The target is a rhodanese-like domain-containing protein from a Saprospiraceae bacterium: MFVRTFFYFLMAISLAFGFTQCSGQSKPVNVTELLAKKPGILIDVRTNDEWNSGHRPEALHYDWNSGDFQRATLKLDKSKTYYLYCAAGVRAGKAADYMKSMGFKNVVNLGGYSDLR

The starting design is a 94-residue minibinder: EEIDIPITEEELEEFMEQILEQYAEDDETTSRTYRLIDEDDDDEGEYMKVFVFKDSDTGLETVTLIIYDEDGDQLLTALLLRNKNDDEKEFYIN

Co-folded model of the target and the binder:
């Protein structure tokens, strides 16, 4: 009986450590200071559900997974600076690479929403 | 690769659909560059880049096509969005 309980506890710890290692340890980004130093357009590329659960008030929202982001790039000014974020940084990285491929001059992946202040 | 330039918007859309069918789903953006055969097949001519992304989780399929002049300026951008799960298709040309 106690051995099974201990085993479940160890499994839970292992998942928590793995998840923490994947998502943690990056330095927070102070978005207000960043935008004041180098003005640009902040874009949240997460899903509608993620956006509705909390987002930066400064951000525009263009969902990468739905194609909204890709559509939006057809009309965005390619000479401006763009700051992208998602949940963990992966979608923002894909979105940044896409914009650079399209000829956007200044695109920065800020990583995950939890890393923004 | 070398191809003739699609002349009409319909030909362009059909080309982008054919490209999309050639690529497997992999959740990464894949790209190819095509040299356009309109006058001379040497260098410095118009060329085309095609970017494909297929999302296995949502079924969203994206093809982006950019035509460049010999100086690298973008002459035309086209976007095909398709969802394999509901047969919705959108085509945009800029």
């Amino acid at each position: 009986m106690f051995v099974r309980t201990f085993f479940y506890f160890l499994m839970a710890i292992s998942l928590a450590f793995g998840f923490t290692q994947c998502s943690g340890q990056s330095k927070p980004v102070n978005v207000t200071e960043l935008l004041a130093k180098k003005p640009g357009i902040l874009i949240d590329v997460r899903t509608n559900d993620e956006w509705n659960s909390g987002h930066r008030p400064e951000a525009l929202h263009y969902d990468w997974n739905s194609g909204d982001f890709q559509r939006a790039t057809l009309k965005l000014d390619k000479s401006k600076t763009y700051y992208l974020y998602c949940a963990a940084g992966v979608r923002a990285g894909k979105a940044a690479d896409y914009m650079k491929s399209m000829g956007f001059k200044n695109v920065v992946n800020l990583g995950g929403y939890s890393d923004l202040r | 690769e070398e191809i003739d330039i699609p002349i009409t918007e319909e030909e362009l859309e059909e080309f982008m659909e054919q490209i999309l069918e050639q690529y497997a789903e992999d959740d990464e953006t894949t790209s190819r560059t095509y040299r356009l055969i309109d006058e001379d097949d040497d260098d410095e001519g118009e060329y085309m880049k095609v970017f494909v992304f297929k999302d296995s989780d949502t079924g969203l399929e994206t093809v982006t096509l950019i035509i460049y002049d010999e100086d690298g300026d973008q002459l035309l951008t086209a976007l095909l969005l398709r969802n394999k799960n509901d047969d919705e298709k959108e085509f945009y040309i800029n």

The site is mostly helical. It takes in the target's W64, N65, S66, Q70, R71, L74, K94, D97, Y98, S101 and M102, plus G67 and K78 in loops, and the binder faces it with a sheet of strands. Every structure and binding outcome here comes from computation, not measurement. Each trial mutates the incumbent, the best design so far.

Should we expect Q74A+N94F to boost binding? The binder's loop residue Q74 hydrogen-bonds to the target's K78 and M102 backbone, and its terminal N94 to the backbone of target L74. No, the prediction is a decline. The variant has no reliable placement. Neither new side chain can hydrogen-bond, which may explain it.

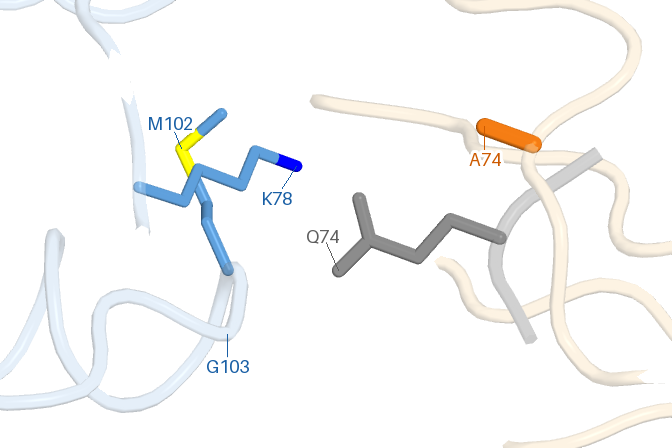
Q74A near target K78, M102 and G103, with the old side chain gray, the new one orange and the target's residues blue. Here and below, any dashes link polar atoms that lie close in one sampled model; the text counts only contacts that most of the models share.

If we swap in F53K+Y92E, does the binder hold on any differently? Binder F53 grazes the target's W64 and K94, while Y92 lies against its R71 and L74. Yes, it is predicted to lose hold, and the pose becomes uncertain. Trading both rings for charges probably sacrifices nonpolar surface.

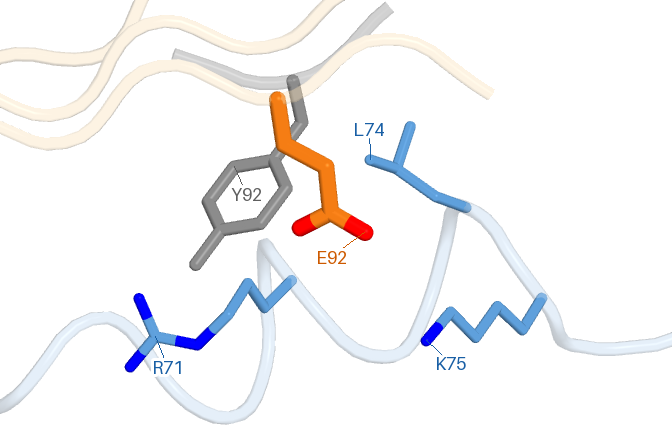
Y92E beside target R71, L74 and K75.

Would L79I+E90W tighten or loosen the grip? Binder L79 nestles against target Q70, R71 and L74, and E90 forms a salt bridge with R71. Loosen it, by the prediction. No dependable pose emerges. Tryptophan cannot keep the salt bridge and isoleucine branches closer to the backbone, so either could be responsible.

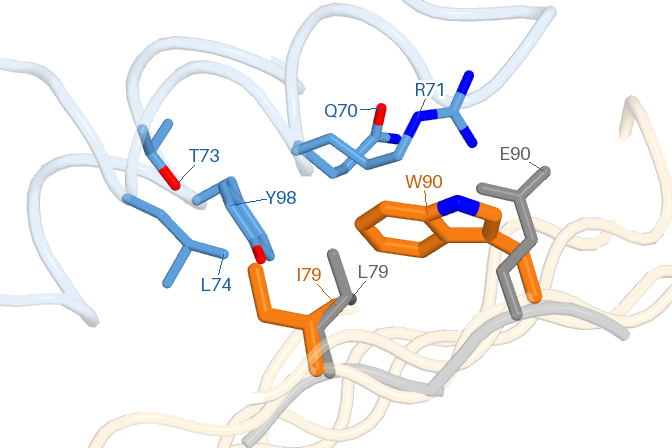
L79I+E90W with target Q70, R71, L74 and Y98.

Is the binder worse than the incumbent after Y92F, which alters the ring resting on target R71 and L74? No, it is predicted to bind about the same. Phenylalanine keeps those contacts, though binder T64 slips off target Y98. The hydroxyl seems dispensable, but with no gain the incumbent stays.

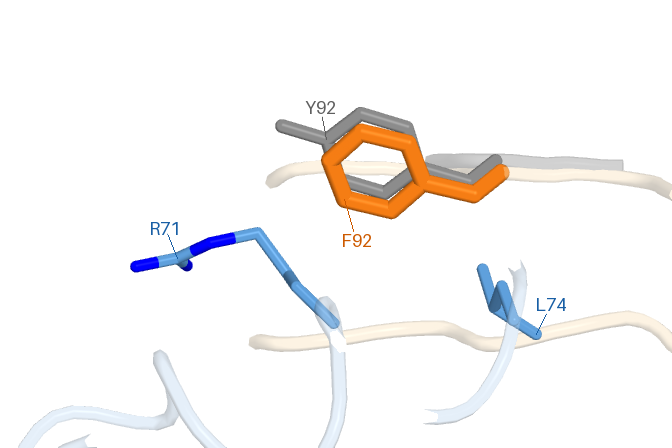
Y92F against target R71 and L74.

Is binding worse or better with L79N+L81Q? These binder leucines share strand 4, both touching target R71, with L79 also reaching Q70 and L74. Much worse, as computed, with no trustworthy pose. Polar amides are probably poor substitutes against leucine and the hydrocarbon stems of arginine and glutamine.

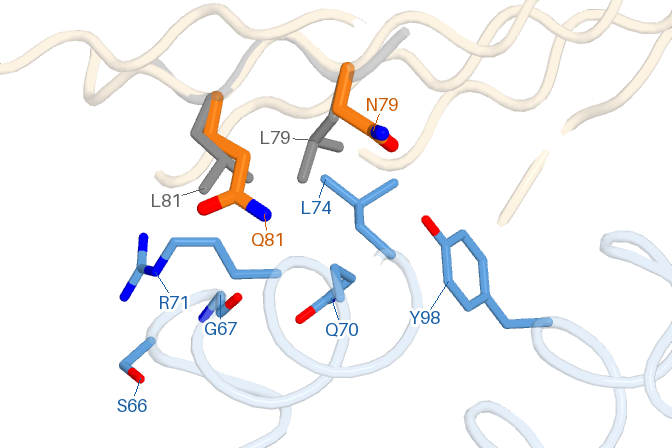
L79N+L81Q laid onto the earlier design's pose, near target Q70, R71 and L74.

Does F51I+Y68F strengthen, weaken or preserve binding? Binder F51 sits against target S101, which Y68 only brushes. It preserves it, by this estimate. In a shifted pose, I51 meets target Y98, S101 and M102, F68 makes no lasting contact, and binder K49 hydrogen-bonds to the S101 backbone. The added contacts bring no clear gain, and the starting design remains the incumbent.

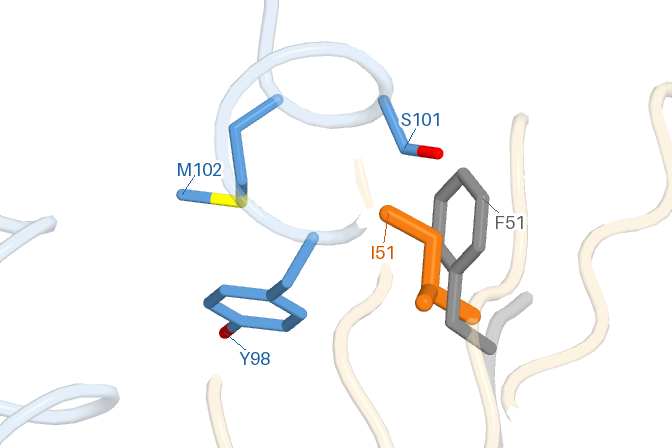
F51I with target Y98, S101 and M102.

Should we expect a boost from I66Q, which replaces a strand 3 isoleucine lying against target M102? Yes, a boost is predicted, and this becomes the incumbent. Glutamine hardly reaches M102, but the binder resettles: D55 forms a salt bridge with target K94, T62 meets Y98 and L81 meets Q70. Binder L60 loses its contact with target S66, and T64 its hydrogen bond to Y98. The benefit may come from this new seating.

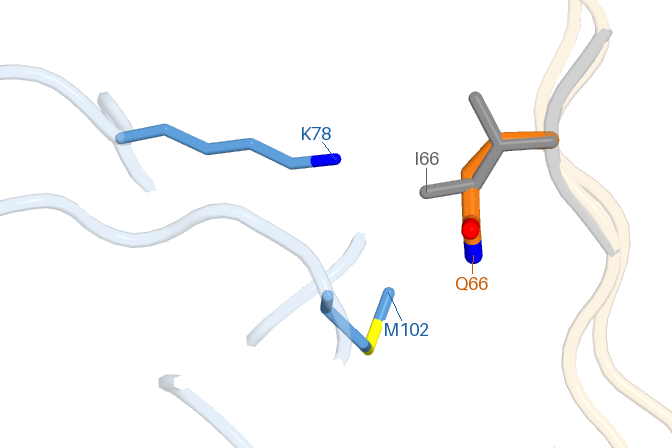
I66Q near target K78 and M102, with the old binder laid onto the new pose.

If we swap in Q66L, where the binder's glutamine just skims target M102, does it hold on differently? Yes, its predicted hold is far weaker. Leucine does rest against M102, but the pose moves and binder T62 leaves target Y98. Both isoleucine and leucine trail glutamine here, suggesting that a branched hydrophobe seats the sheet less well.

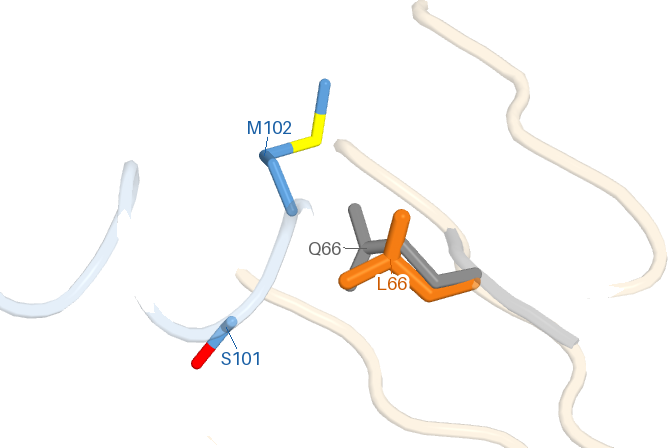
Q66L near target S101 and M102, with the old binder laid onto the new pose.

Would T64A+Q74E tighten or loosen the grip? Binder T64 contacts target Y98 and M102, and Q74 hydrogen-bonds to K78. Tighten it, in the model, and both mutations carry forward. A64 keeps threonine's partners, while E74 makes a salt bridge with K78. As the pose adjusts, binder T29 hydrogen-bonds to target D97, and Q66 to the M102 backbone. Charge pairing and a closer fit are both plausible, and this trial cannot separate them.

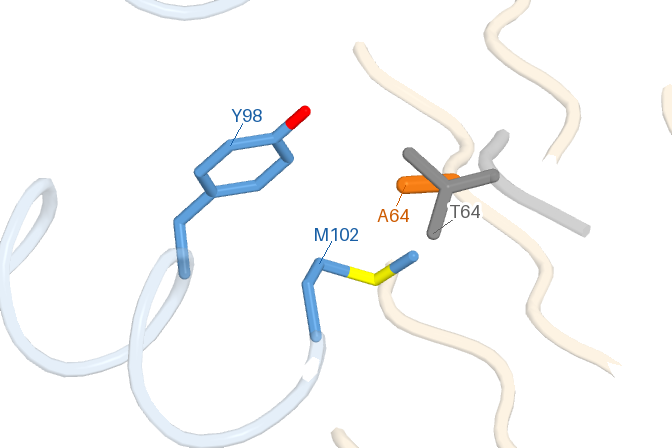
T64A against target Y98 and M102.

Is the binder worse than this incumbent after F51Y? Its F51 now touches target W64, D97, Y98 and S101. No, predicted binding is about the same, so F51 stays. Tyrosine keeps Y98 and S101 in a shifted pose, while binder T29 loses D97. Those lost contacts appear to matter little.

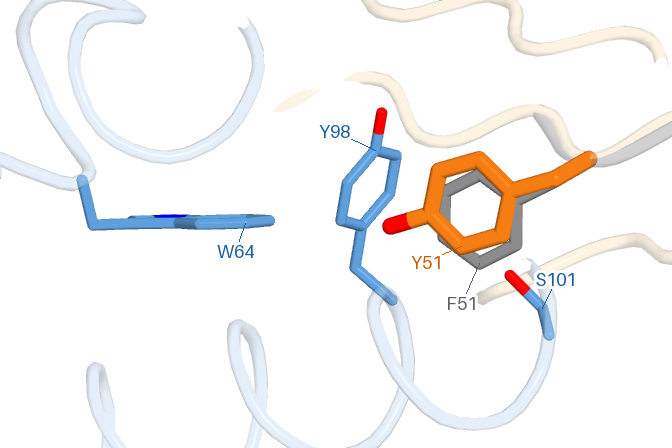
F51Y near target W64, Y98 and S101, with the old binder laid onto the new pose.

Is binding worse or better with F51L+L60Y? Besides the F51 ring, this replaces a binder leucine that skirts target W64 through G67 and Q70. Worse, according to the prediction. L51 touches target S101 and M102, while Y60 lies along N65, S66 and G67 and hydrogen-bonds to the S66 backbone. The pose shifts, pulling binder A64 off target Y98 and T29 off D97, though new contacts form elsewhere. The contacts alone do not explain the decline.

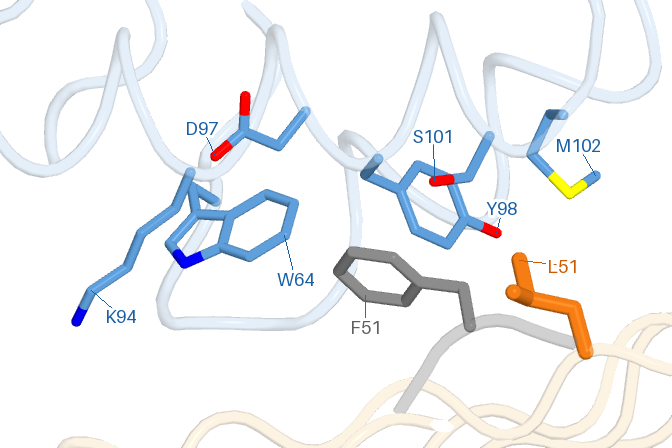
F51L among target W64, D97, Y98, S101 and M102.

Does F51Y+L81W strengthen, weaken or preserve binding? Binder F51 covers the patch around target Y98, and L81 fits against G67, Q70 and R71. It weakens it greatly, by this estimate, and leaves the pose unresolved. Since F51Y alone was neutral, suspicion falls on tryptophan, probably too bulky for leucine's spot.

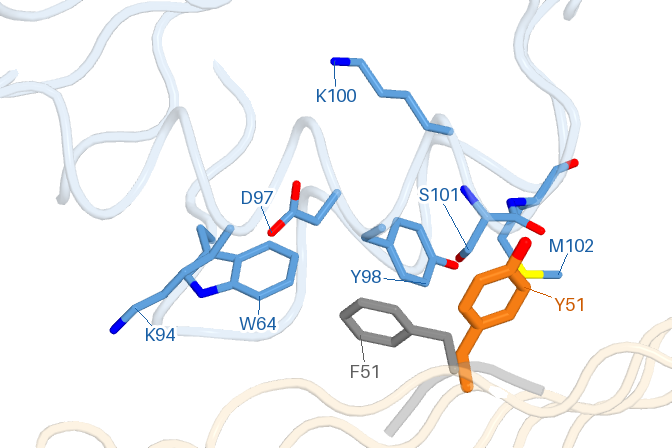
F51Y laid onto the earlier design's pose, near target W64, Y98 and S101.

Should we expect F53Y+L81K to boost binding? Binder F53 now leans on target W64 and K94, and L81 borders R71. No, the model points to a steep decline, with no convincing pose. Lysine puts a positive charge beside the target's arginine, a likely problem, though the added hydroxyl at 53 could contribute.

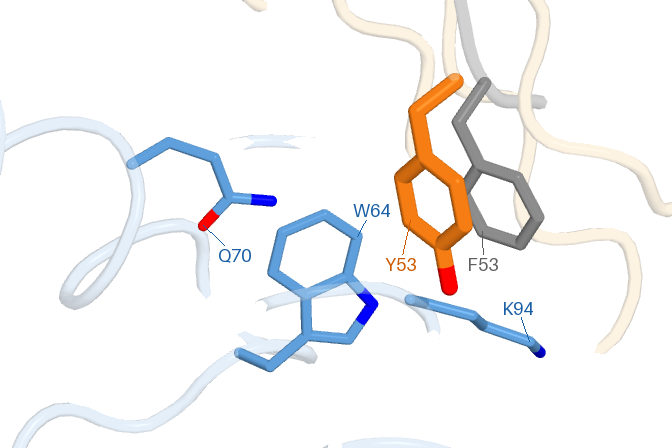
F53Y laid onto the earlier design's pose, near target W64, Q70 and K94.

If F51N replaces the binder's ring over target W64, D97, Y98 and S101, does it hold on differently? Not really; the predicted hold is the same, and the incumbent stands. Asparagine only grazes S101. However, binder F53 moves from target W64 to Y98 and S101, and K49 bonds to the S101 backbone, so neighbours may be compensating.

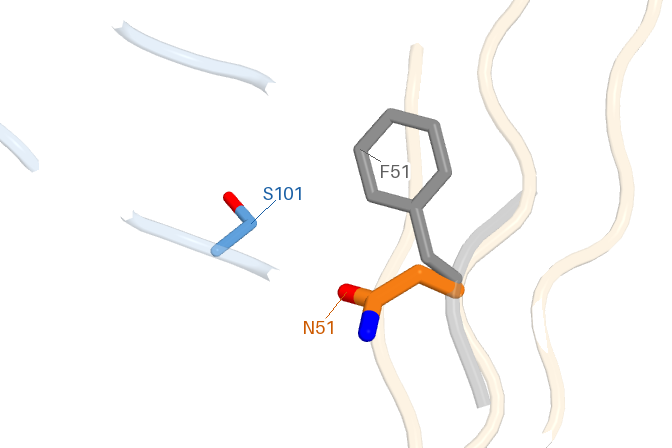
F51N beside target S101, with the old binder laid onto the new pose.

Would Q66E+L81S tighten or loosen the grip? Binder Q66 touches target M102 and bonds to its backbone, while L81 covers G67, Q70 and R71. Loosen it sharply, as modelled. E66 forms a salt bridge with target K78, S81 has no stable partner, and the pose shifts. Glutamate cannot donate a hydrogen bond and serine cannot fill leucine's space, so both are suspects.

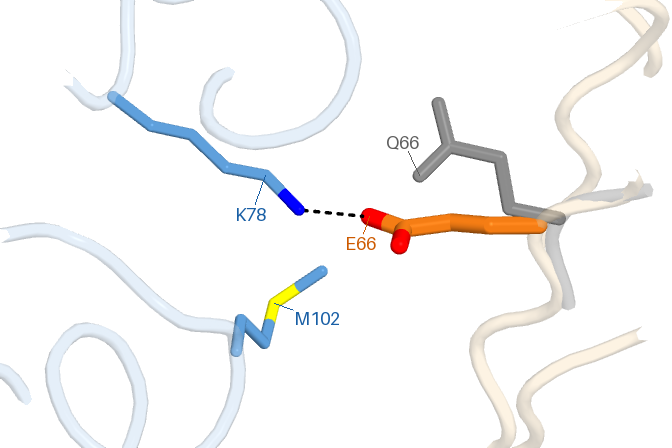
Q66E near target K78 and M102, with the old binder laid onto the new pose.

Is the binder worse than the incumbent after L60K, at the leucine lightly touching target W64 through G67 and Q70? Yes, it is predicted to bind worse. Lysine meets target S66, and in the altered pose binder S31 hydrogen-bonds to S101. These uncharged neighbours offer lysine no counter-charge, which may be the cost.

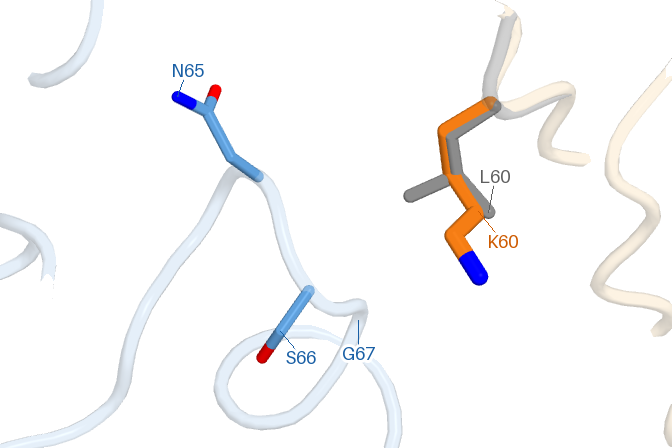
L60K near target N65, S66 and G67, with the old binder laid onto the new pose.

Is binding worse or better with T58H, in a binder loop resting on target N65? Worse, in the prediction. Histidine keeps that contact and adds a hydrogen bond to N65, but the pose moves. Binder T29 loses target D97 and F51 loses Y98, while F53 picks up Y98 and S101. Similar rearrangements were harmless earlier, so the cause is unclear.

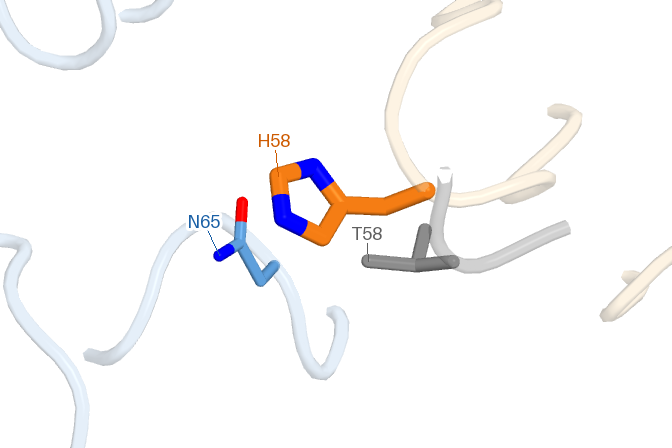
T58H beside target N65.

Does F51I+D87G strengthen, weaken or preserve binding? Binder F51 touches target W64, D97, Y98 and S101, while D87 on strand 5 has no regular partner. It strengthens it, by this estimate, and both mutations are kept. I51 meets target Y98, S101 and M102, and G87 stays clear. In the new pose, binder K49 bonds to the S101 backbone and T62 reaches Q70, while A64 leaves Y98 and T29 loses its bond to D97. Isoleucine may fit better, or glycine may act indirectly. F51I was neutral in an earlier pairing, so neither earns sole credit.

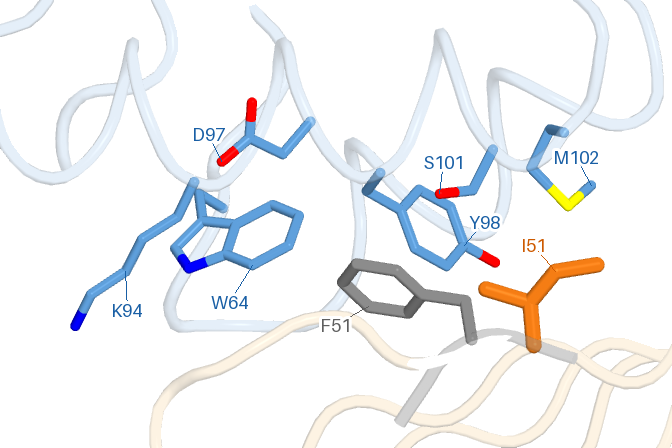
F51I among target W64, D97, Y98, S101 and M102.

That variant, F51I+T64A+I66Q+Q74E+D87G, is the best overall, with a confidently modelled interface and far better predicted binding than the start: EEIDIPITEEELEEFMEQILEQYAEDDETTSRTYRLIDEDDDDEGEYMKVIVFKDSDTGLETVALQIYDEDGDELLTALLLRNKNDGEKEFYIN

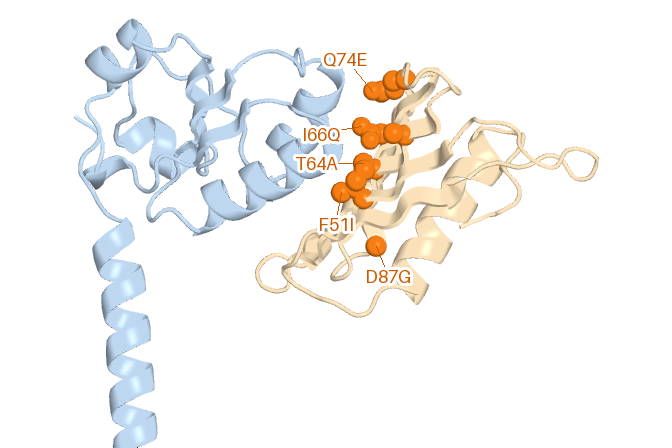
The whole final complex, target pale blue and binder pale orange, with side chains that differ from the start as orange spheres.

For this target, the predictions favor leucines at binder 79 and 81 and an aromatic ring at 92, tyrosine or phenylalanine, covering the target's Q70, R71 and L74. Acids at binder 74 and 90 pair with target K78 and R71. Around target Y98 and M102, the favored combination is glutamine at binder 66, a small alanine at 64 and isoleucine at 51, although 51 tolerates variety. Binder F53 covers target W64 and K94, while binder K49 and N94 hydrogen-bond to the target's backbone.

The predictions argue against branched hydrophobes at binder 66, lysine at 60 and histidine at 58. Every variant replacing L81, whether with a polar, charged or bulky residue, fared far worse, though each carried a second mutation. An added contact is not enough on its own, since several variants gained a hydrogen bond or salt bridge and still lost predicted binding.